# Side-chain swaps in a minibinder against a protein-tyrosine-phosphatase

The target was a protein-tyrosine-phosphatase from Bacteroidota.

Target sequence: MRILMVCLGNICRSPLAEGIMKSKVAQNGLNWTVDSAGTGGWHSGELPDPRSRSTARQHGIDISDQRARQFRPQDFDDFDRIFVMDSQNFRDVIRQARNESDSLKVSLMLEESHPGENRSVPDPYYDDDGFEQVYQMLDDACHAFVERNIRV

Starting binder sequence: GEEEERHFKVAKEIKKKRPKSLEYDENDDEIKVEIEYKDGSTLELKADKNKDFELKYKDKDGNKVEIKFKLEGDDWKESANKYLKYLFPF

The two are predicted to dock like this:
């Protein structure tokens, strides 16, 4: 399984989602690959936000080796599942889809924990207290995805 | 240049503003951004492969600023992103 996590800037939400999923993949002995990207390119090359790094570290997850990068249409070829954080991210990624096969790879991350509800992960950038909430949302969604996909 | 200085002045003003909505659209030819802030101010931005950069800002009182300049460097997207970074810390 090849998984891509996508938000706008690739500094707050998708780095946390990448780190969380990698941790669960390791805990379950899976040979999945996980990466992240942003729909916007202006943070390319940057570390995750210090608050995302701190929040992940408090849960025993180190994301400091990640660097922001922009989503590209080639990512449709390189990944099997593309999880977007919010509805704007969904629209931005789908606009780049070349065919129906590409589009079918894309879904909201929180559809894994709350199917049919179209929930978005809020951008915590302006809310320091929101990073732990985002962590818990992503942890629940990644857990649900892993549980569903290891129980054939 | 003078237009670039005006860009950084607008960037400083909006740095403390919280977005209410954001539309981001990018392809091989252009980048377009539209933002409405919670105080009612708005920002519209376009950068394109011809190295044209345009920013339209309307503050909460309705005062308008329009800024235009040419991007420098070989990679127009990389050049545009340097200015976007100052507008969008998120």
């Amino acid at each position: 399984m090849r998984i891509l996590m996508v938000c706008l800037g690739n500094i707050c939400r998708s780095p946390l989602a990448e780190g969380i999923m990698k941790s669960k993949v390791a805990q379950n002995g899976l040979n999945w690959t996980v990466d992240s990207a942003g729909t916007g390119g202006w943070h390319s090359g940057e570390l995750p936000d210090p608050r995302s790094r701190s929040t992940a570290r408090q849960h025993g997850i180190d994301i400091s080796d990640q660097r922001a990068r922009q989503f590209r249409p080639q990512d449709f070829d390189d990944f099997d599942r593309i999880f977007v954080m919010d509805s704007q991210n969904f629209r931005d990624v789908i606009r780049q889809a070349r065919n129906e096969s590409d589009s079918l790879k894309v879904s909201l991350m929180l559809e894994e924990s709350h199917p049919g509800e179209n929930r978005s992960v809020p951008d915590p950038y302006y809310d320091d207290d929101g990073f732990e909430q985002v962590y818990q949302m992503l942890d629940d969604a990644c857990h649900a995805f892993v549980e569903r996909n290891i129980r054939v | 240049g003078e237009e670039e200085e005006r860009h950084f002045k607008v960037a400083k003003e909006i740095k403390k503003k919280r977005p209410k909505s954001l539309e981001y659209d990018e392809n091989d030819d252009e980048i377009k951004v539209e933002i409405e802030y919670k105080d009612g101010s708005t920002l519209e931005l376009k950068a394109d492969k011809n190295k044209d950069f345009e920013l339209k800002y309307k503050d909460k009182d309705g005062n308008k600023v329009e800024i235009k300049f040419k991007l420098e460097g070989d990679d127009w997207k990389e050049s545009a992103n340097k200015y976007l970074k100052y507008l969008f810390p998120f």

All structures and effects on binding were computed rather than measured, and may be mistaken.

1. The first mutant changed the binder's Arg18 to Lys, in a loop where the arginine lay against the target's Tyr126. The swap was predicted to be tolerated, with no clear gain, so the starting design remained the incumbent, the best so far. Lysine kept the contact, suggesting that either long, positive side chain could rest against the ring.

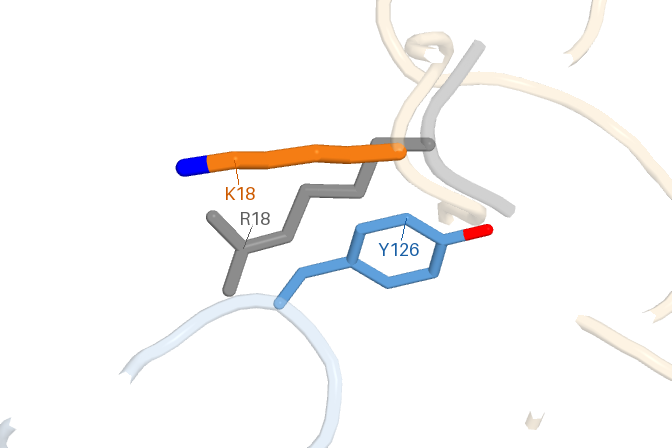
Arg18 to Lys beside the target's Tyr126, with the old side chain gray, the new one orange and the target residue blue. Here and below, any dashes link polar atoms that lie close in one sampled model; the discussion ignores those that don't recur across predictions.

2. Three binder swaps came together: Arg18 to Gly, Lys85 to Asn and Phe90 to Ile. Arg18 had touched target Tyr126, and Lys85, in helix 2, had formed a salt bridge with target Glu46. The terminal Phe90 had packed against the target's Leu8, Tyr125 and Tyr126, with backbone hydrogen bonds to Trp42 and His43. This mutant was predicted to bind worse and was dropped. No reliable bound arrangement emerged, though losing both a charge pair and an aromatic ring was a plausible cause.

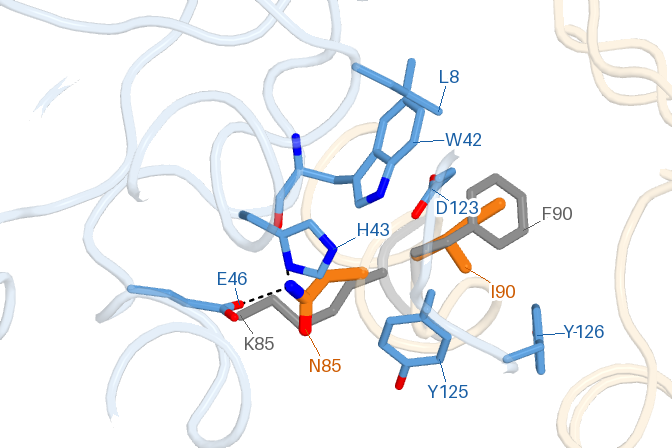
Phe90 to Ile and Lys85 to Asn, with target residues including Trp42, Glu46 and Tyr125.

3. The binder's Glu23 went to Asp and Tyr24 to Met in strand 1, along with Lys85 to Met. Glu23 and Lys85 had paired with the target's Arg91 and Glu46, respectively, while Tyr24 had rested on its Gly40 and Trp42. The set was predicted to be severely damaging and was discarded. The binder could not be placed with confidence, and no single swap could be blamed.

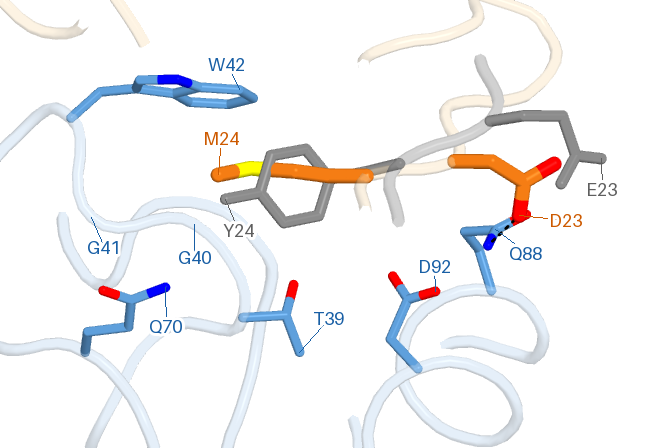
Tyr24 to Met and Glu23 to Asp, with target residues including Gly40, Trp42 and Gln88.

4. Tyr24 to Ser and Lys85 to Ile removed the binder's ring beside target Gly40 and Trp42 and its charge opposite target Glu46. Predicted binding was far worse, and the incumbent stood. The complex was too uncertain to interpret, but serine probably could not fill the ring's space, and isoleucine could form no salt bridge.

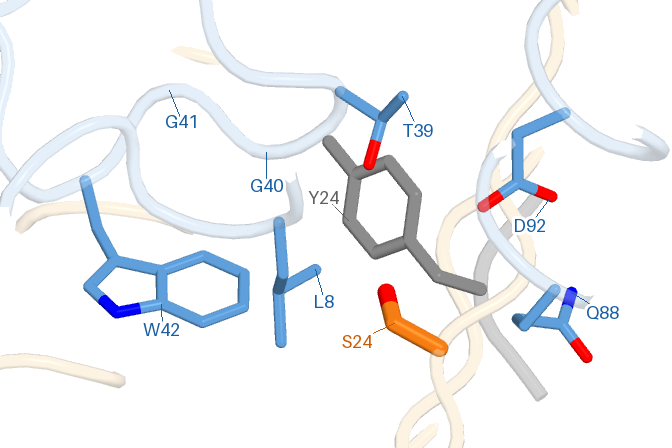
Tyr24 to Ser near the target's Thr39, Gly40 and Trp42.

5. A lone swap, Tyr24 to Phe, took the hydroxyl off the binder ring that lay on target Gly40 and Trp42. It was predicted to be advantageous, and the mutant became the incumbent. Phenylalanine kept both contacts and also reached the target's Leu8 and Thr39. With no polar tip to accommodate, the ring may have settled more snugly.

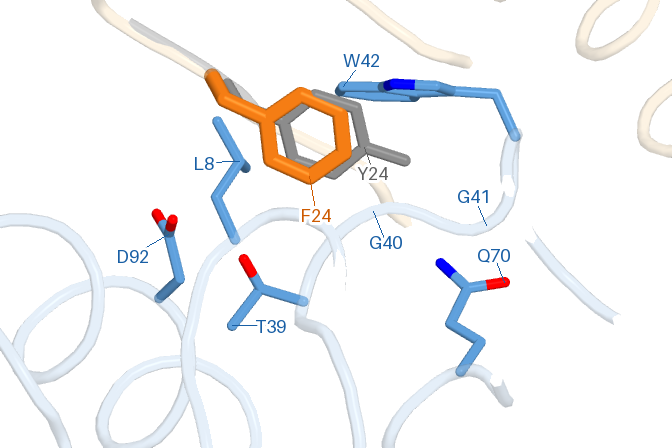
Tyr24 to Phe among the target's Leu8, Thr39, Gly40 and Trp42.

6. Binder strand 1 received Leu22 to Phe, Glu23 to Ser and Phe24 to Asn. Leu22 had touched target Leu8, Glu23 had paired with target Arg91, and Phe24 had occupied the patch beside target Trp42. The mutant was predicted to bind worse and was set aside. Phe22 reached the target's Leu8 and Trp42, but Ser23 and Asn24 only grazed the surface. The new ring apparently could not make up for the lost ring and salt bridge.

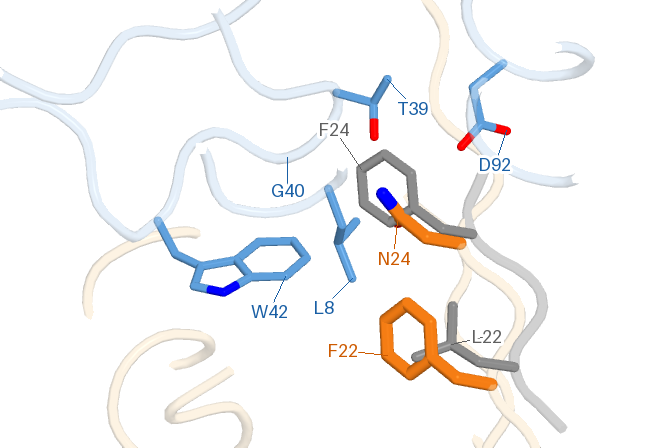
Phe24 to Asn and Leu22 to Phe near the target's Leu8, Gly40 and Trp42.

7. Pro19 to Leu, Leu22 to Val and Phe88 to Ile altered binder residues that had leaned on the target's Tyr126, Leu8 and Trp42, respectively. Phe88, in the terminal loop, had also made a backbone hydrogen bond to that tryptophan. Together the swaps were predicted to be damaging, and none was kept. Leu19 and Ile88 retained their partners, Ile88 added a backbone bond to target His43, and binder Lys85 gained contact with target Trp42. Val22, however, scarcely reached the target, so looser packing may have outweighed these additions.

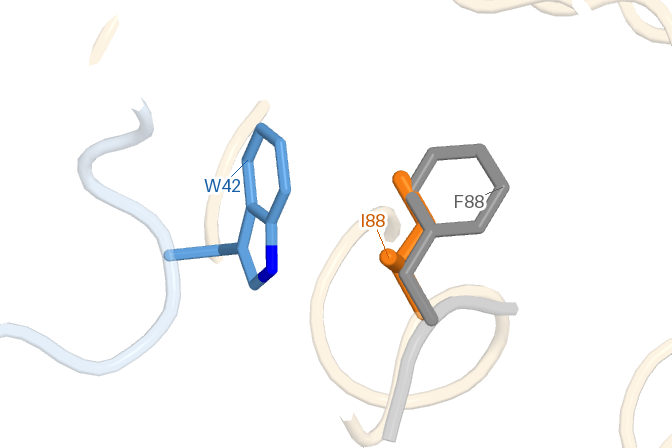
Phe88 to Ile beside the target's Trp42.

8. This mutant combined Phe24 to Tyr, Asp25 to Glu and Glu78 to Leu. The binder's Phe24 had sat beside target Trp42, Asp25 had formed a salt bridge with target Arg95, and Glu78 in helix 2 had made no lasting contact. The combination was predicted to be tolerated but did not displace the incumbent. Tyr24 lost target Thr39 and made a backbone hydrogen bond to target Gln88, while Glu25 touched the arginine without the salt bridge. Small gains and losses may have cancelled.

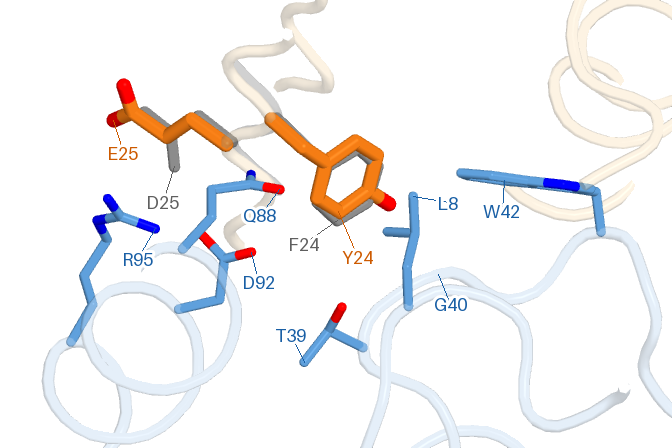
Phe24 to Tyr and Asp25 to Glu, with target residues including Trp42, Gln88 and Arg95.

9. Lys16 to His, in a loop, and Val33 to Met, in strand 2, changed binder residues that had no steady hold on the target. The mutant was predicted to bind better and became the incumbent. His16 made no lasting contact, but Met33 reached target Trp42. Its longer, flexible side chain probably added nonpolar packing against the indole, although neither swap was tested alone.

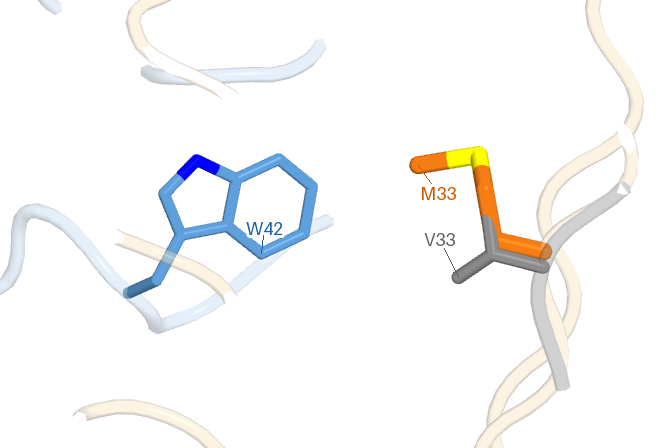
Val33 to Met beside the target's Trp42.

10. Next came Lys12 to Glu, Phe24 to Tyr and Met33 to Ile. The binder's Lys12, in helix 1, had lacked a steady partner. The other two had pressed on target Trp42, with Phe24 also touching the target's Leu8, Thr39 and Gly40 and making a backbone bond to its Gln88. The swaps were predicted to be highly damaging and were rejected. Both positions still touched the tryptophan, and binder Tyr24 and Asn81 gained hydrogen bonds to the target backbone, but binder residues 22 and 24 lost target Leu8. That lost packing may have mattered, though tyrosine had been tolerated in mutant 8.

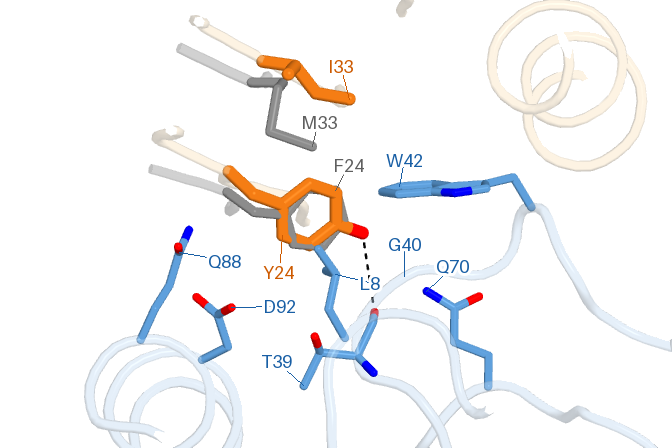
Phe24 to Tyr and Met33 to Ile near the target's Leu8, Thr39 and Trp42.

11. Lys12 to Glu, away from the contacts, was now joined by Asp25 to Glu and Glu26 to Asp in binder strand 1. Asp25 had paired with target Arg95, and Glu26 had hydrogen-bonded to target Gln70. This set was predicted to be advantageous, and all three swaps were carried forward. Asp26 kept the hydrogen bond, while Glu25 kept its packing but lost the salt bridge. The contacts did not explain the gain.

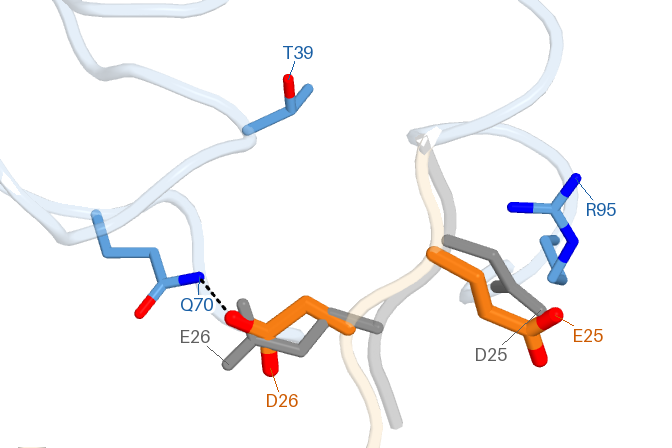
Glu26 to Asp and Asp25 to Glu with the target's Thr39, Gln70 and Arg95.

12. Lys17 to Asp changed a binder loop residue that had brushed target Tyr126, while Asn81 to Tyr and Lys85 to His changed helix 2. Asn81 had lain against target Gly41 and Trp42, and Lys85 had touched that tryptophan while pairing with target Glu46. The mutant was predicted to bind far worse, leaving the incumbent in place. Its position on the target was uncertain; crowding by tyrosine and loss of the salt bridge were possible causes.

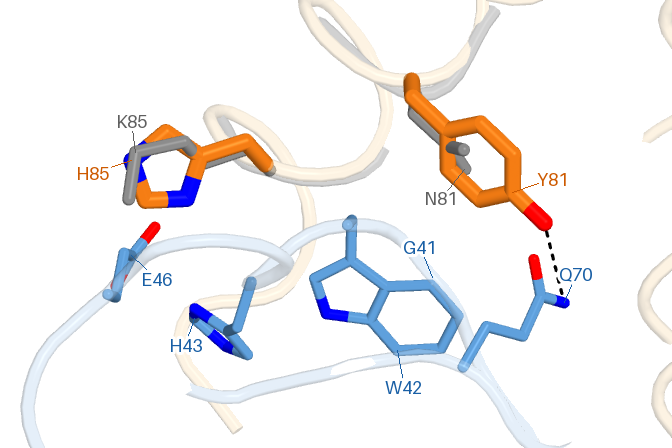
Asn81 to Tyr and Lys85 to His near the target's Gly41, Trp42 and Glu46.

13. Ser21 to Glu, Leu45 to Val and Ile67 to Val fell in binder strands 1, 3 and 5, at positions without persistent target contacts. Better binding was predicted, and this mutant took over as incumbent. The new residues made no steady contacts either, and binder Phe90 lost some packing it had acquired against target Trp42. The interface offered no explanation, though a subtle adjustment of the fold was conceivable.

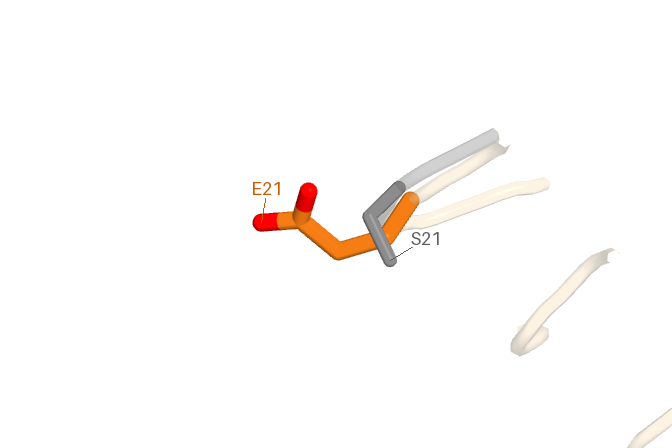
Ser21 to Glu, with no target residue near enough to be drawn.

14. Phe24 to Lys was paired with Pro89 to Gln. The binder's Phe24 had contacted the target's Leu8, Thr39, Gly40 and Trp42. Pro89, in the terminal loop, had rested on target Tyr125 and made a backbone hydrogen bond to target His43. The pair was predicted to be severely damaging and was not retained. No dependable complex was obtained, but a charge in the ring's place and a looser loop could both have contributed.

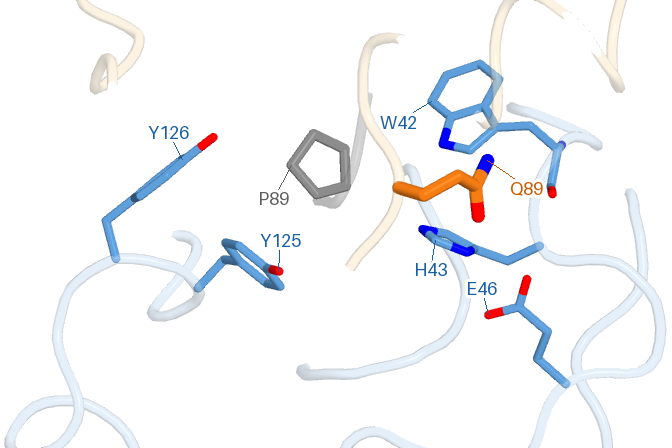
Pro89 to Gln, laid onto the earlier design's pose, near the target's His43, Tyr125 and Tyr126.

15. Pro89 to Gln was then made alone, replacing the binder proline beside target His43 and Tyr125. Predicted binding was again far worse, so proline stayed. Glutamine packed against the tyrosine and hydrogen-bonded to it, but the backbone bond to the histidine disappeared. Proline's rigid ring probably held the loop in a shape that a new side-chain bond could not replace.

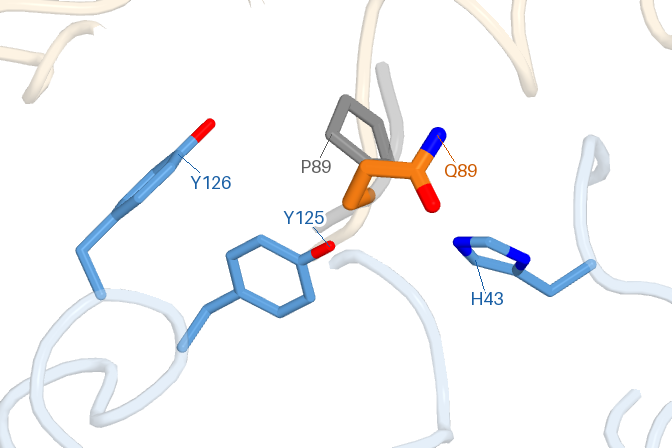
Pro89 to Gln with the target's His43, Tyr125 and Tyr126.

16. The binder received Leu22 to Phe, Asn81 to Phe and Pro89 to Val. Leu22 had by now only skimmed target Leu8 and Gln88, Asn81 had met target Gly41 and Trp42, and Pro89 had engaged target His43 and Tyr125. The combination was predicted to be very damaging and was dropped. It gave no trustworthy bound model, but echoed earlier losses involving a ring at position 81 or removal of the proline.

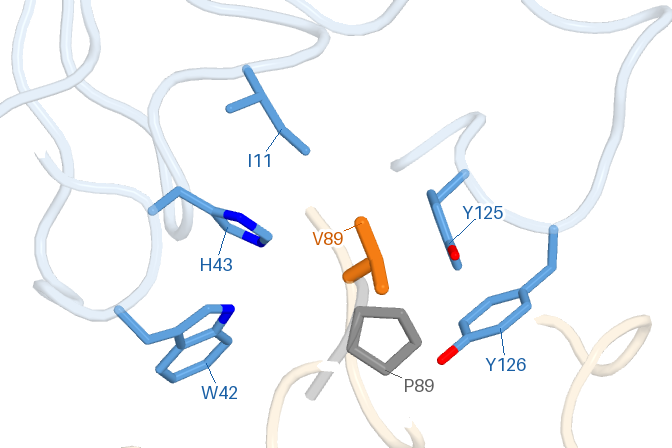
Pro89 to Val near the target's Trp42, His43 and Tyr125.

The best design was mutant 13, which had a confidently modelled interface and was predicted to bind far better than the start. It carried Lys12 to Glu, Lys16 to His, Ser21 to Glu, Tyr24 to Phe, Asp25 to Glu, Glu26 to Asp, Val33 to Met, Leu45 to Val and Ile67 to Val.

Final binder sequence: GEEEERHFKVAEEIKHKRPKELEFEDNDDEIKMEIEYKDGSTLEVKADKNKDFELKYKDKDGNKVEVKFKLEGDDWKESANKYLKYLFPF

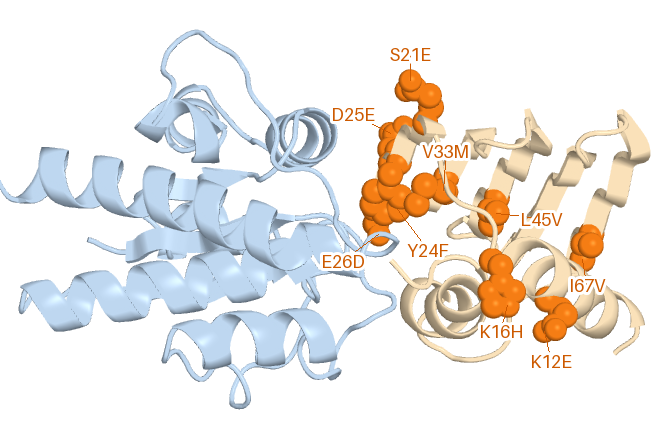
The whole final complex, with the target pale blue, the binder pale orange and side chains that differ from the start as orange spheres.

The predictions favored a binder that surrounded the target's Trp42 with mostly nonpolar side chains: Phe24, Met33, Leu84 and Phe88, alongside a compact Asn81. They favored a rigid Pro89 and an aromatic Phe90 against target Tyr125, in a loop making backbone bonds to target Trp42 and His43. Binder Pro19 and a long, positive residue at 18 covered target Tyr126. The binder's Glu23, Lys85 and Asp26 supplied polar partners for the target's Arg91, Glu46 and Gln70, respectively, whereas the salt bridge to target Arg95 appeared dispensable.

The clearest predicted liability was replacing binder Pro89, shown alone with glutamine. Nonaromatic residues at 24, bulky rings at 81 and loss of Lys85 were also disfavored, although each was seen only alongside other swaps.